# Substitutions in a nanobody against 5-formyltetrahydrofolate cyclo-ligase

The target was 5-formyltetrahydrofolate cyclo-ligase.

Target sequence: MENDKITDVSIYIAGLQATYRPAPDARHTTHWFSTDEVYTAIKNLDPSASITKEQVFLAMIDAGFKFQNRPGASGCDFRWMLQERNQ

Starting nanobody, numbered sequentially rather than by an antibody scheme: QVQLQESGGGLVQAGGSLRLSCTTSGFIDDFYAISWFRQAPGEEREFVGAIIVAGGSTDYADSVKGRFTISRDNAKNTFYLQMNSLKTEDTAVYYCARLNLRTGSLGNIVWGQGTQVTVSS

A model of the two together, with the target as the first chain:
């Protein structure tokens, strides 16, 4: 029970995984989401969600998503690597 | 205030190895990355690689992948760049940087002062 905040966010991350799986590398990445964009996606699905961006960051790590510098950037544009599942 | 200091640069022959160190004077939590960049004369600063403190995952530029490895000394605020199979094209000033992953922007980077690596043929 002491981990309800992390568990709550993990439910939303599991929902995200219905559409996106953790990409193994940049070549397999179809979407480069910032932590802010993941947070916003959750709030769009459930506007009443009591979450923080730090909780989102840790939940993405726990779900196996990789947070890496986006290729072609100046070297300071870290994003989550998401691979869209086949339609 | 966080300060970063690189060390371990020098002159090395092509095919050789060198280990750079980055020591931080300040707080590092799960929401930071330590990154290495390099800049050759007349070139723009180039991303080399990074380690995400949370979980310890690493990422590398294609030009160094398989040759360079980033690691952390868990007992110290020290991060390493192990450079193997060095090429003359690796000659540059190498910088470490602390990135605040909460924002993910260039505006929140703390840079070290750099250390020169020179690879001779």
């Amino acid at each position: 029970m002491e981990n309800d905040k992390i568990t709550d966010v993990s439910i939303y991350i599991a929902g995200l995984q219905a559409t996106y799986r953790p990409a193994p590398d940049a070549r397999h990445t179809t979407h480069w989401f910032s932590t802010d964009e993941v947070y916003t996606a959750i709030k769009n699905l459930d506007p009443s969600a009591s979450i923080t961006k730090e909780q989102v960051f840790l939940a993405m790590i726990d779900a196996g998503f990789k947070f890496q510098n986006r290729p072609g950037a100046s070297g300071c544009d870290f994003r989550w690597m998401l691979q869209e599942r086949n339609q | 205030q966080v300060q970063l200091q690189e060390s371990g640069g020098g002159l090395v022959q092509a095919g050789g190895s060198l280990r750079l160190s980055c020591t931080t004077s300040g707080f590092i939590d799960d929401f930071y990355a330590i990154s290495w960049f390099r800049q050759a004369p007349g070139e723009e600063r180039e991303f080399v690689g990074a380690i995400i403190v949370a979980g310890g995952s690493t990422d590398y530029a294609d030009s160094v992948k398989g040759r360079f490895t980033i690691s952390r000394d868990n007992a110290k605020n020290t991060f390493y760049l192990q450079m193997n199979s060095l090429k003359t094209e690796d000659t540059a000033v190498y910088y470490c940087a602390r990135l605040n992953l909460r924002t993910g922007s260039l505006g929140n980077i703390v840079w070290g002062q750099g250390t020169q690596v020179t690879v001779s043929s």

All structures and outcomes below were computed predictions, and none was confirmed by experiment.

## F31K/A50V/S105F/L106F

In the starting nanobody, Phe31 of CDR1 lay against target helix residues Glu54, Phe57 and Leu58, and Ala50 of CDR2 met target Phe78. In CDR3, Ser105 had no steady partner and Leu106 contacted target Cys76. Replacing all four reduced predicted binding, so the starting design remained the parent sequence. The variant could not be placed reliably, and no single substitution could be blamed.

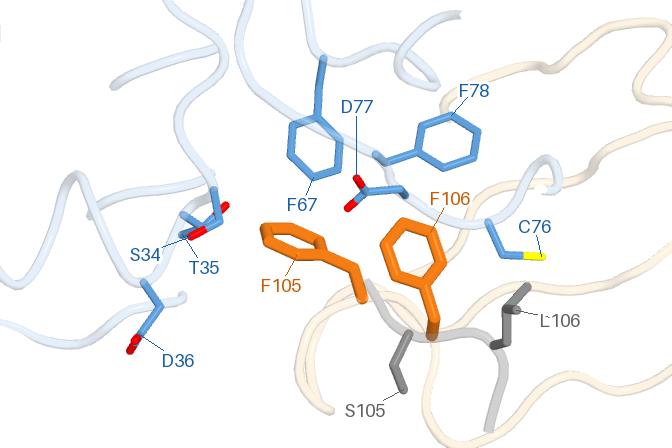
L106F and S105F overlaid on the parent pose near target Asp36, Cys76 and Phe78, with old side chains gray, new ones orange and target residues blue. Throughout, dashed lines are the polar contacts of just the one model drawn; a bond that most other predictions lack is treated as absent in the text.

## R102Y

Arg102 in CDR3 formed a salt bridge with target Glu54. With tyrosine there, predicted affinity fell and the substitution was dropped. No dependable pose emerged, possibly because a neutral ring could not replace the charge pairing.

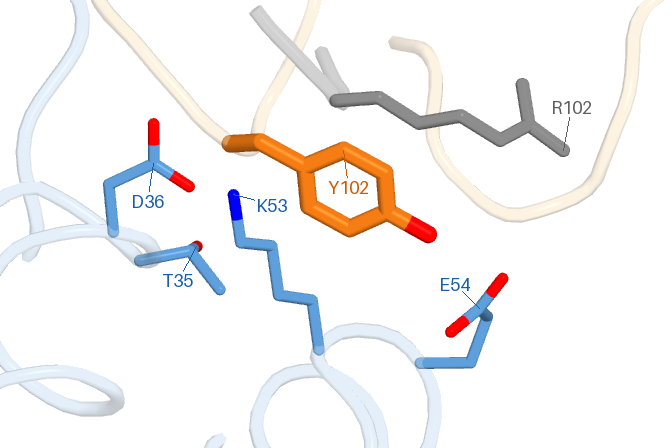
R102Y beside target Thr35, Asp36, Lys53 and Glu54.

## A54L

The binder's Ala54, in CDR2, only grazed target Phe57. Leucine was predicted to stabilize the complex, and this variant became the parent sequence. Leu54 rested against that ring, suggesting that the longer side chain covered hydrophobic surface a methyl group could hardly reach. Elsewhere, binder Arg102 gained contact with target Lys53, while binder Asp59 lost its hydrogen bond to the backbone of target Asn69.

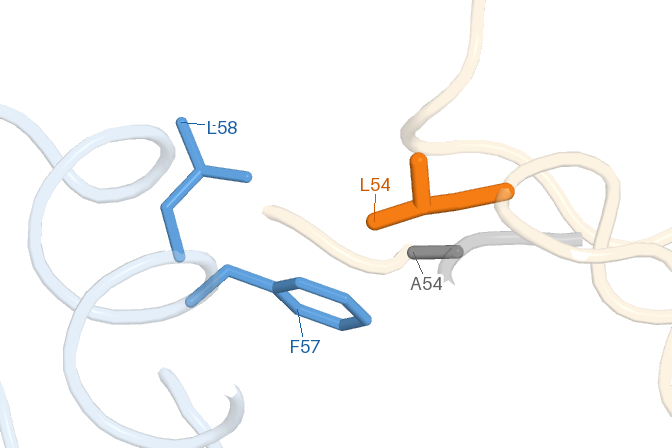
A54L beside target Phe57 and Leu58.

## R102Y with Leu54

In the new parent sequence, Arg102 lay along target Lys53 and Glu54 and kept its salt bridge to the latter. The tyrosine variant underperformed in silico and was set aside. Its placement was again uncertain, so the added CDR2 contact apparently did not compensate for losing the arginine.

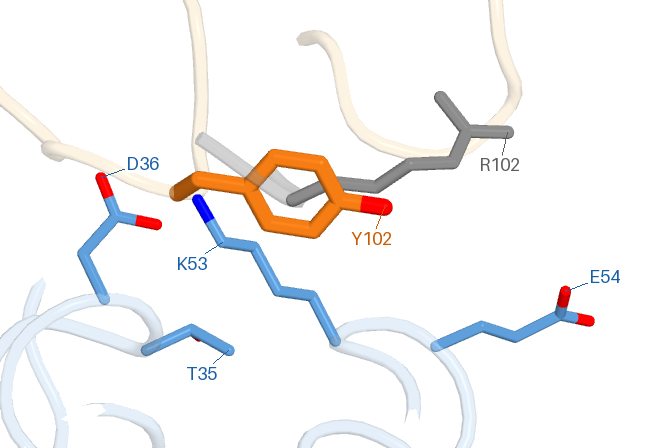
R102Y in the Leu54 background, near target Lys53 and Glu54.

## D59E/T103A/S105G

All three binder residues made only marginal contact: Asp59 of CDR2 with target Asn69, Thr103 of CDR3 with target Asp36 and Lys53, and Ser105 with target Cys76 and Phe78. Together the substitutions were predicted to destabilize the complex and were not kept. No reliable pose was found. Glycine may have loosened CDR3, but its effect was not isolated.

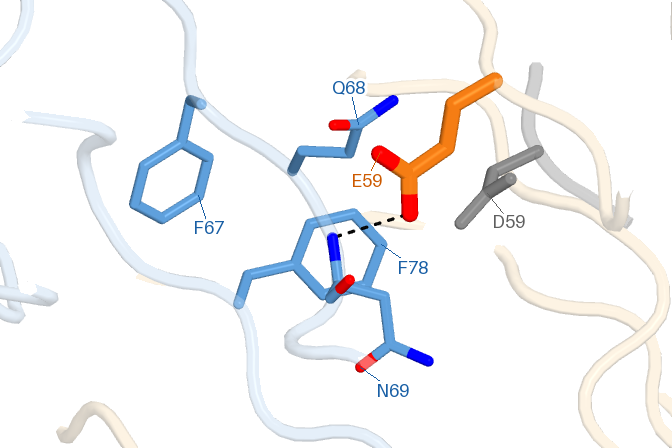
D59E near target Phe67, Gln68, Asn69 and Phe78.

## L101T

Leu101 of CDR3 sat among the target's Phe57, Phe67 and Phe78. Threonine lowered predicted affinity, and the parent sequence stood. The variant had no well-defined binding position. In this background, a smaller and more polar residue may have left too much of the aromatic patch uncovered.

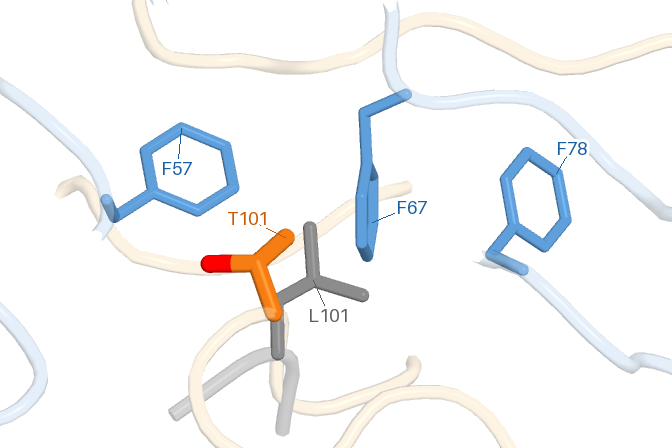
L101T among target Phe57, Phe67 and Phe78.

## G55N

Gly55 in CDR2 had no consistent contact with the target. Predicted binding was essentially unchanged with asparagine, and the parent sequence kept glycine. Asn55 brushed target Ile61, and binder Leu54 gained contact with target Leu58. These additions were probably too peripheral to matter.

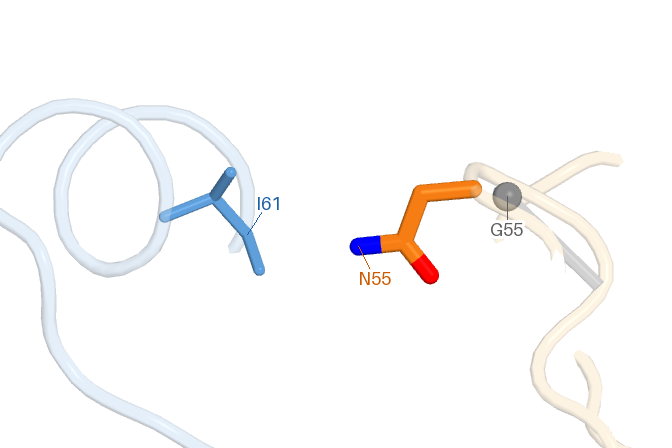
G55N next to target Ile61.

## A33V/L101T/R102Y

Ala33 of CDR1 had no steady partner, Leu101 contacted the target's aromatic patch, and Arg102 paired with target Glu54. The triple variant performed about as well as the parent sequence in silico and was not adopted.

Val33 reached target Phe78. Thr101 stayed against target Phe57 and Phe67 and made a backbone hydrogen bond to target Thr35. Tyr102 formed backbone-to-backbone hydrogen bonds with target Thr35 and Asp36 and also hydrogen-bonded to target Glu54. Two individually unfavorable substitutions were thus tolerated here, perhaps because valine took over the Phe78 contact that position 101 gave up.

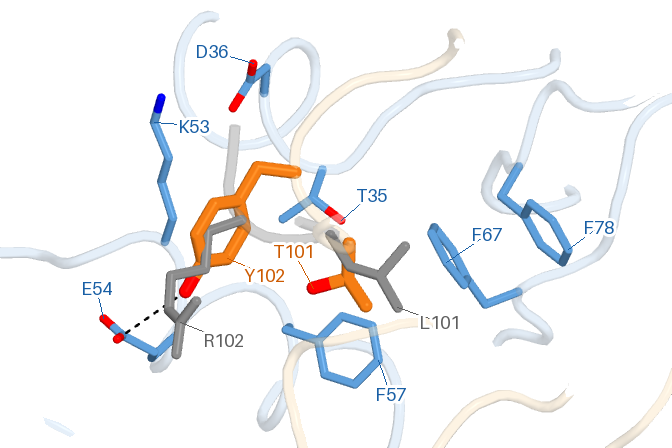
R102Y and L101T near target Thr35, Asp36, Glu54, Phe57 and Phe67.

## T103S

Thr103 touched target Asp36 and Lys53 only lightly. With serine, predicted affinity fell sharply, and the variant was discarded. It could not be positioned with confidence, and the threonine's sparse contacts did not explain so large a cost for one methyl group.

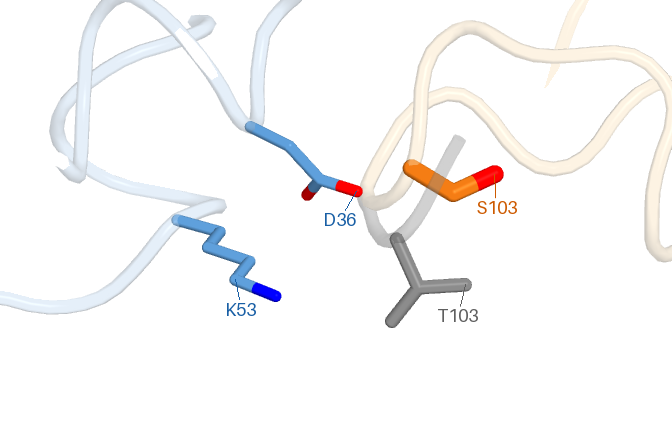
T103S beside target Asp36 and Lys53.

## F31V/I52Y/D59H

Phe31 covered target Glu54, Phe57 and Leu58, Ile52 of CDR2 met target Phe78, and Asp59 skimmed target Asn69. This combination greatly reduced predicted binding and was rejected. No trustworthy pose resulted. Lost coverage at position 31 or crowding at position 52 could have contributed, but the effects could not be separated.

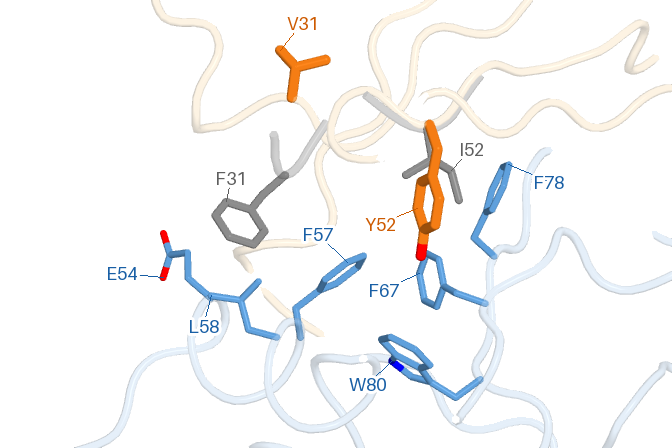
I52Y and F31V overlaid on the parent pose near target Phe57, Leu58, Phe67 and Phe78.

## I52W

Here Ile52, which leaned on target Phe78, was replaced alone. Tryptophan was predicted to destabilize the complex severely, so isoleucine stayed. The binder found no convincing position, plausibly because the indole was too bulky for the space beside the target's aromatic rings.

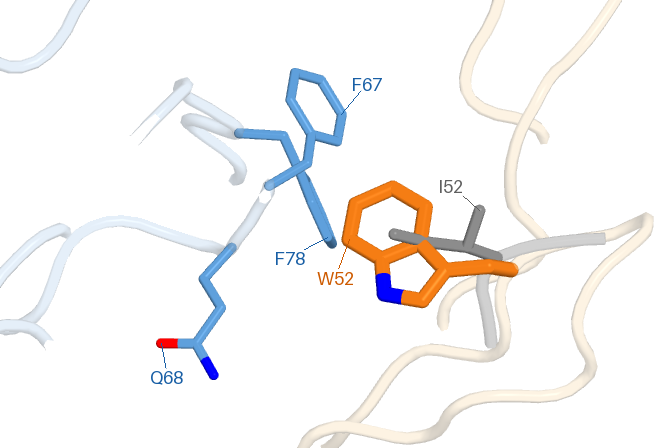
I52W overlaid on the parent pose near target Phe67, Gln68 and Phe78.

## T103F

Thr103, at the fringe of target Asp36 and Lys53, was changed to phenylalanine. The variant underperformed in silico and was not carried forward. Its pose was unresolved. A large nonpolar ring may have suited these charged neighbors poorly, although that would not account for the earlier serine result.

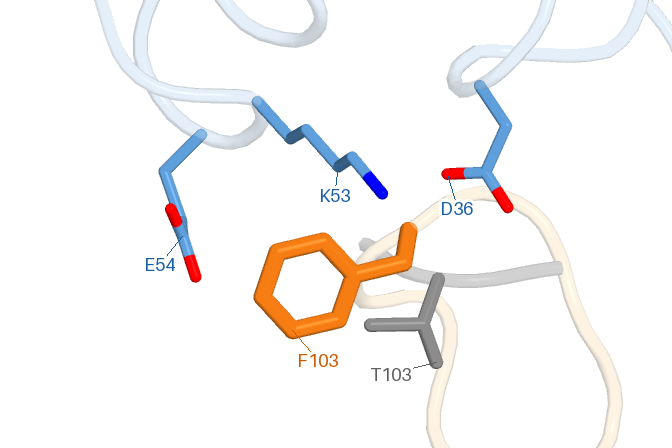
T103F near target Asp36, Lys53 and Glu54.

## F31K

Phe31 lay across target Glu54, Phe57 and Leu58. Lysine alone caused a steep fall in predicted affinity, and the parent sequence was retained. No reliable complex was modelled. Although lysine could in principle have paired with target Glu54, covering the neighboring hydrophobic residues appeared to matter more.

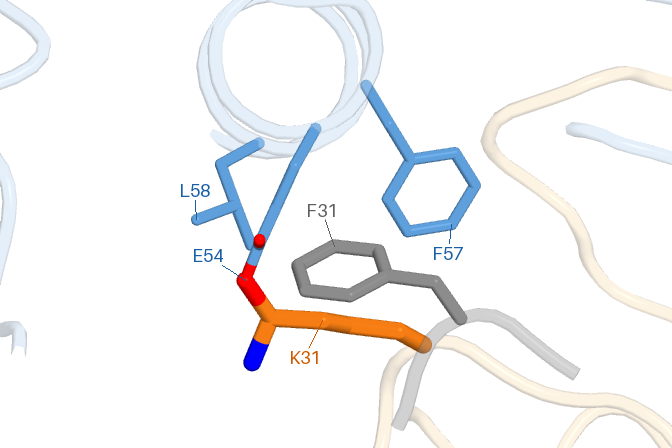
F31K beside target Glu54, Phe57 and Leu58.

## A33V/L99S/T103N/I109T

Ala33 and the CDR3 residue Ile109 lacked steady contacts. Leu99, also in CDR3, rested on target Cys76, and Thr103 grazed target Asp36 and Lys53. The modelled interface improved, and all four substitutions entered the parent sequence.

The binder shifted, with Val33 against target Phe78. Ser99 and Thr109 lightly touched target Cys76, as Asn103 did target Lys53 and Glu54. In the framework, Phe37 reached target Ser74 and Arg45 hydrogen-bonded to that residue's backbone. Binder Ile52 gained contact with target Phe57 as Phe31 lost it, and Arg102 lost its close packing with target Lys53 and Glu54. The gain may have come from the overall reseating, and no one substitution could be credited.

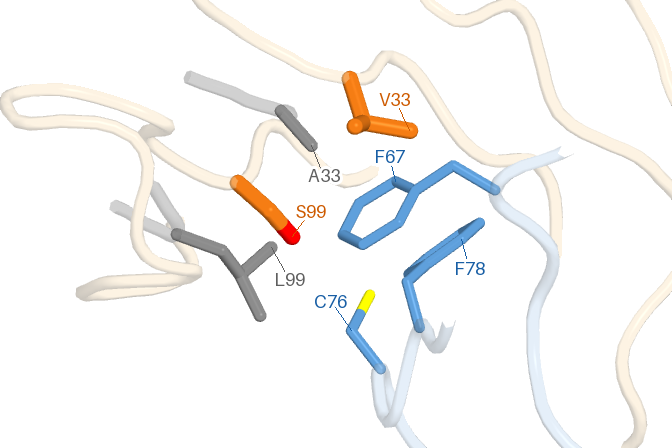
L99S and A33V near target Phe67, Cys76 and Phe78.

## L101T with Val33, Ser99, Asn103 and Thr109

In the shifted pose, Leu101 contacted target Phe57 and Phe67 but no longer Phe78. Threonine raised predicted affinity and was carried forward. It kept both aromatic contacts and added a backbone hydrogen bond to target Thr35. Binder Phe31 regained target Phe57, Val33 reached target Phe67, and Ser99 settled onto target Cys76, while Leu106 lost target Phe78.

The same substitution had been unfavorable earlier. With Val33 now covering target Phe78, leucine's bulk was plausibly dispensable, and a smaller residue may have let the loop backbone approach the target.

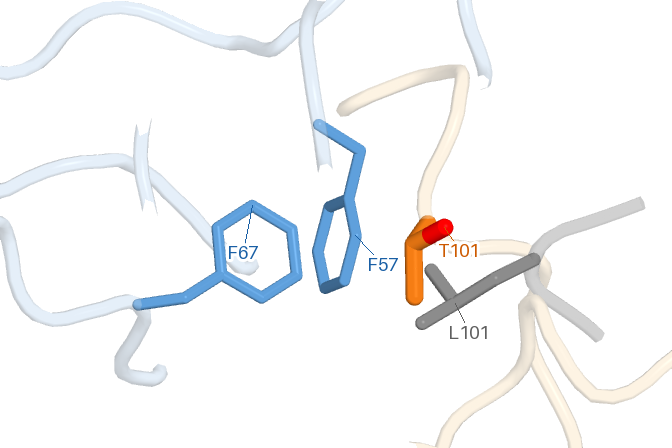
L101T beside target Phe57 and Phe67.

## V33L/T101F/G104Y/L106I

Val33 contacted target Phe67 and Phe78, and Thr101 engaged target Thr35, Phe57 and Phe67. Further along CDR3, Gly104 skimmed target Ser34, Asp36, Asp77 and Arg79, while Leu106 lay along target Gly75 to Asp77. The modelled interface deteriorated markedly, and the variant was dropped.

The pose moved. Leu33 kept only target Phe78, and Ile106 met target Cys76 and Phe78. Phe101 retained the aromatic contacts, but the backbone bond to target Thr35 passed to Tyr104, which lay against target Lys53, Glu54 and Phe57. Binder Phe31 lost target Glu54 and Phe57, and binder Leu54 also lost Phe57. The added bulk seemed to displace these two residues from their places on the helix.

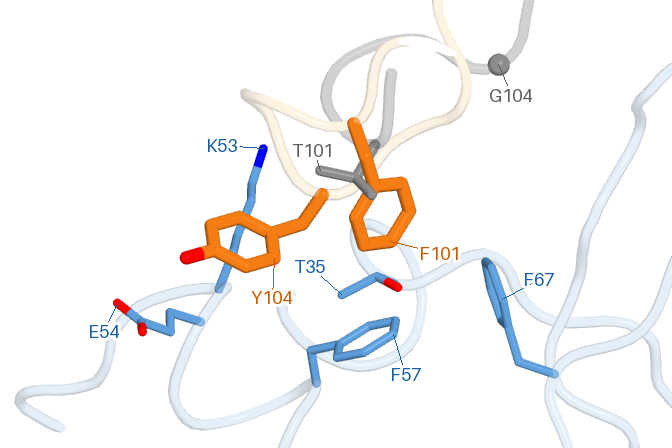
G104Y and T101F near target Thr35, Glu54, Phe57 and Phe67, with the parent overlaid on the new pose.

## R102Y with Thr101

Arg102 now made a backbone-to-backbone hydrogen bond with target Asp36, besides contacting target Lys53 and forming the Glu54 salt bridge. Predicted binding was reduced with tyrosine, and arginine stayed. Tyr102 made backbone bonds with both target Thr35 and Asp36 and hydrogen-bonded to target Glu54. These neutral interactions apparently did not repay the lost charge pair.

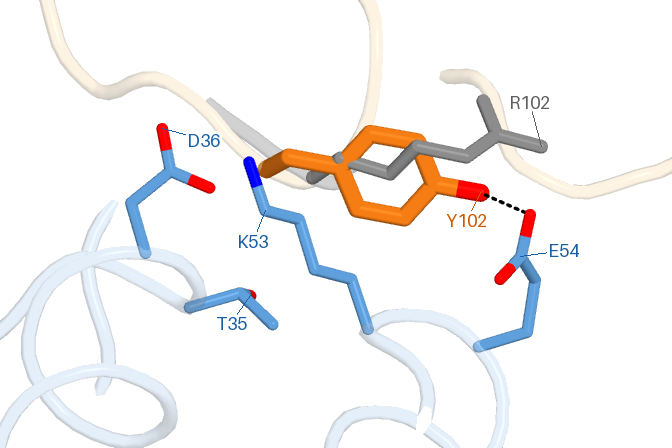
R102Y in the Thr101 background, near target Thr35, Asp36, Lys53 and Glu54.

## G55N/N100R/R102Y

Neither Gly55 nor Asn100 of CDR3 had a steady partner, while Arg102 supplied the salt bridge to target Glu54. This variant outperformed the parent sequence in silico and replaced it.

Arg100 now formed the salt bridge. Tyr102 lay against target Thr35, Lys53 and Glu54, hydrogen-bonding to the last. Binder Asn103 gained a backbone hydrogen bond to target Asp36, and Asn55 brushed target Ile61. Moving the positive charge to position 100 probably let tyrosine contribute without sacrificing the ion pair, although N100R was never tested alone.

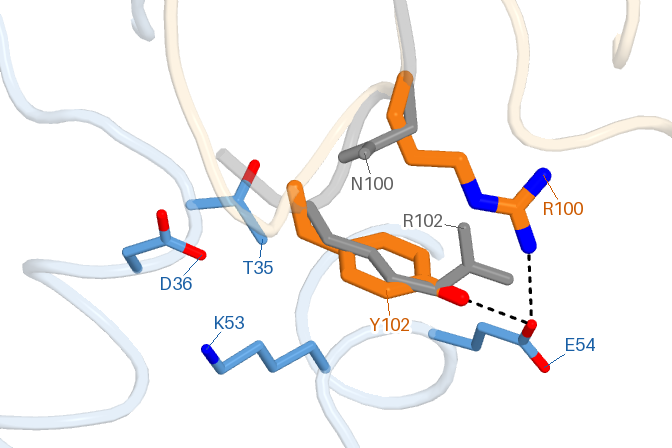
R102Y and N100R near target Thr35, Asp36, Lys53 and Glu54.

## F31N/V33R/T101L/Y102L

Phe31 covered the target helix around Phe57, and Val33 met target Phe67 and Phe78. Thr101 and Tyr102 hydrogen-bonded to target Thr35 and Glu54, respectively. Replacing all four was predicted to destabilize the complex strongly, leaving the parent sequence in place. No credible pose was obtained. Putting polar and charged groups against the hydrophobic patch was a likely cause, but the CDR3 substitutions may also have contributed.

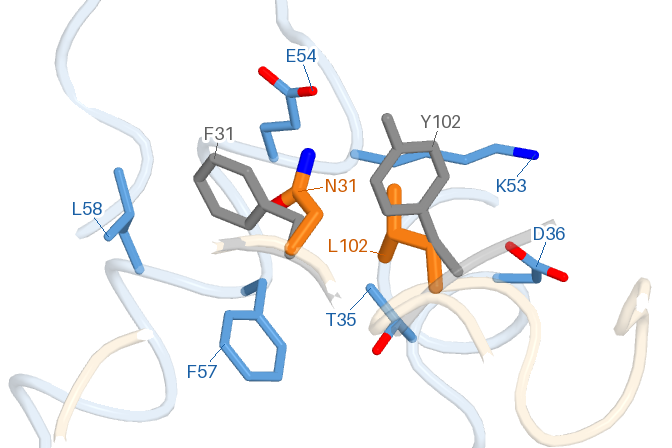
Y102L and F31N overlaid on the parent pose near target Thr35, Lys53, Glu54, Phe57 and Leu58.

## The resulting design and what the predictions favored

The best design was the G55N/N100R/R102Y variant, which carried A33V/A54L/G55N/L99S/N100R/L101T/R102Y/T103N/I109T relative to the start. It far outperformed the starting nanobody in silico, and its interface was predicted with confidence.

Final sequence: QVQLQESGGGLVQAGGSLRLSCTTSGFIDDFYVISWFRQAPGEEREFVGAIIVLNGSTDYADSVKGRFTISRDNAKNTFYLQMNSLKTEDTAVYYCARSRTYNGSLGNTVWGQGTQVTVSS

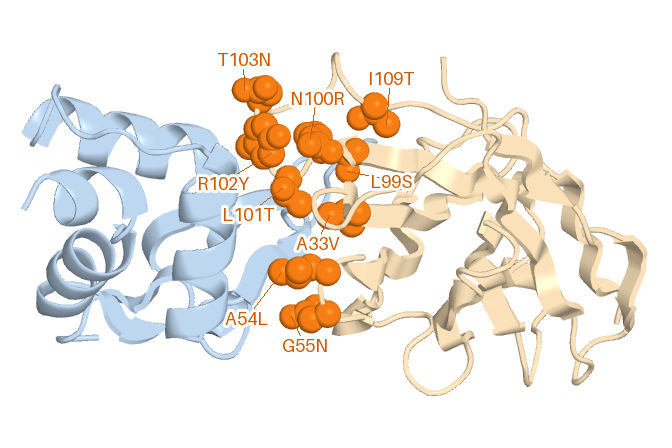
The whole final complex, with the target pale blue, the binder pale orange and side chains that differ from the start as orange spheres.

The predictions favored hydrophobic coverage of target Phe57, Leu58, Phe67 and Phe78. The binder supplied it through an aromatic Phe31 and the aliphatic Val33, Ala50, Ile52 and Leu54. Thr101 combined contact with this patch and a backbone hydrogen bond to target Thr35, but was preferred to leucine only after the substitutions that shifted the pose.

At the polar edge, the predictions favored an arginine paired with target Glu54, from binder position 102 or 100. With Arg100 in that role, Tyr102 and Asn103 provided hydrogen bonds to target Asp36, Lys53 and Glu54, although binder Asp29 still placed a like charge near that glutamate. The target's Ser74 to Cys76 loop was held by framework Phe37, Arg45 and Trp111, together with Ser99, Leu106 and Thr109 of CDR3.

The predictions disfavored lysine at binder position 31, tryptophan at 52, serine or phenylalanine at 103, and exchanging Arg102 for tyrosine on its own. Combinations that put bulky rings at 101 and 104, or polar and charged residues at 31 and 33, also fared poorly. Preferences at 101 and 102 depended on the rest of the binder, so substitutions there merited retesting once their neighbors had changed.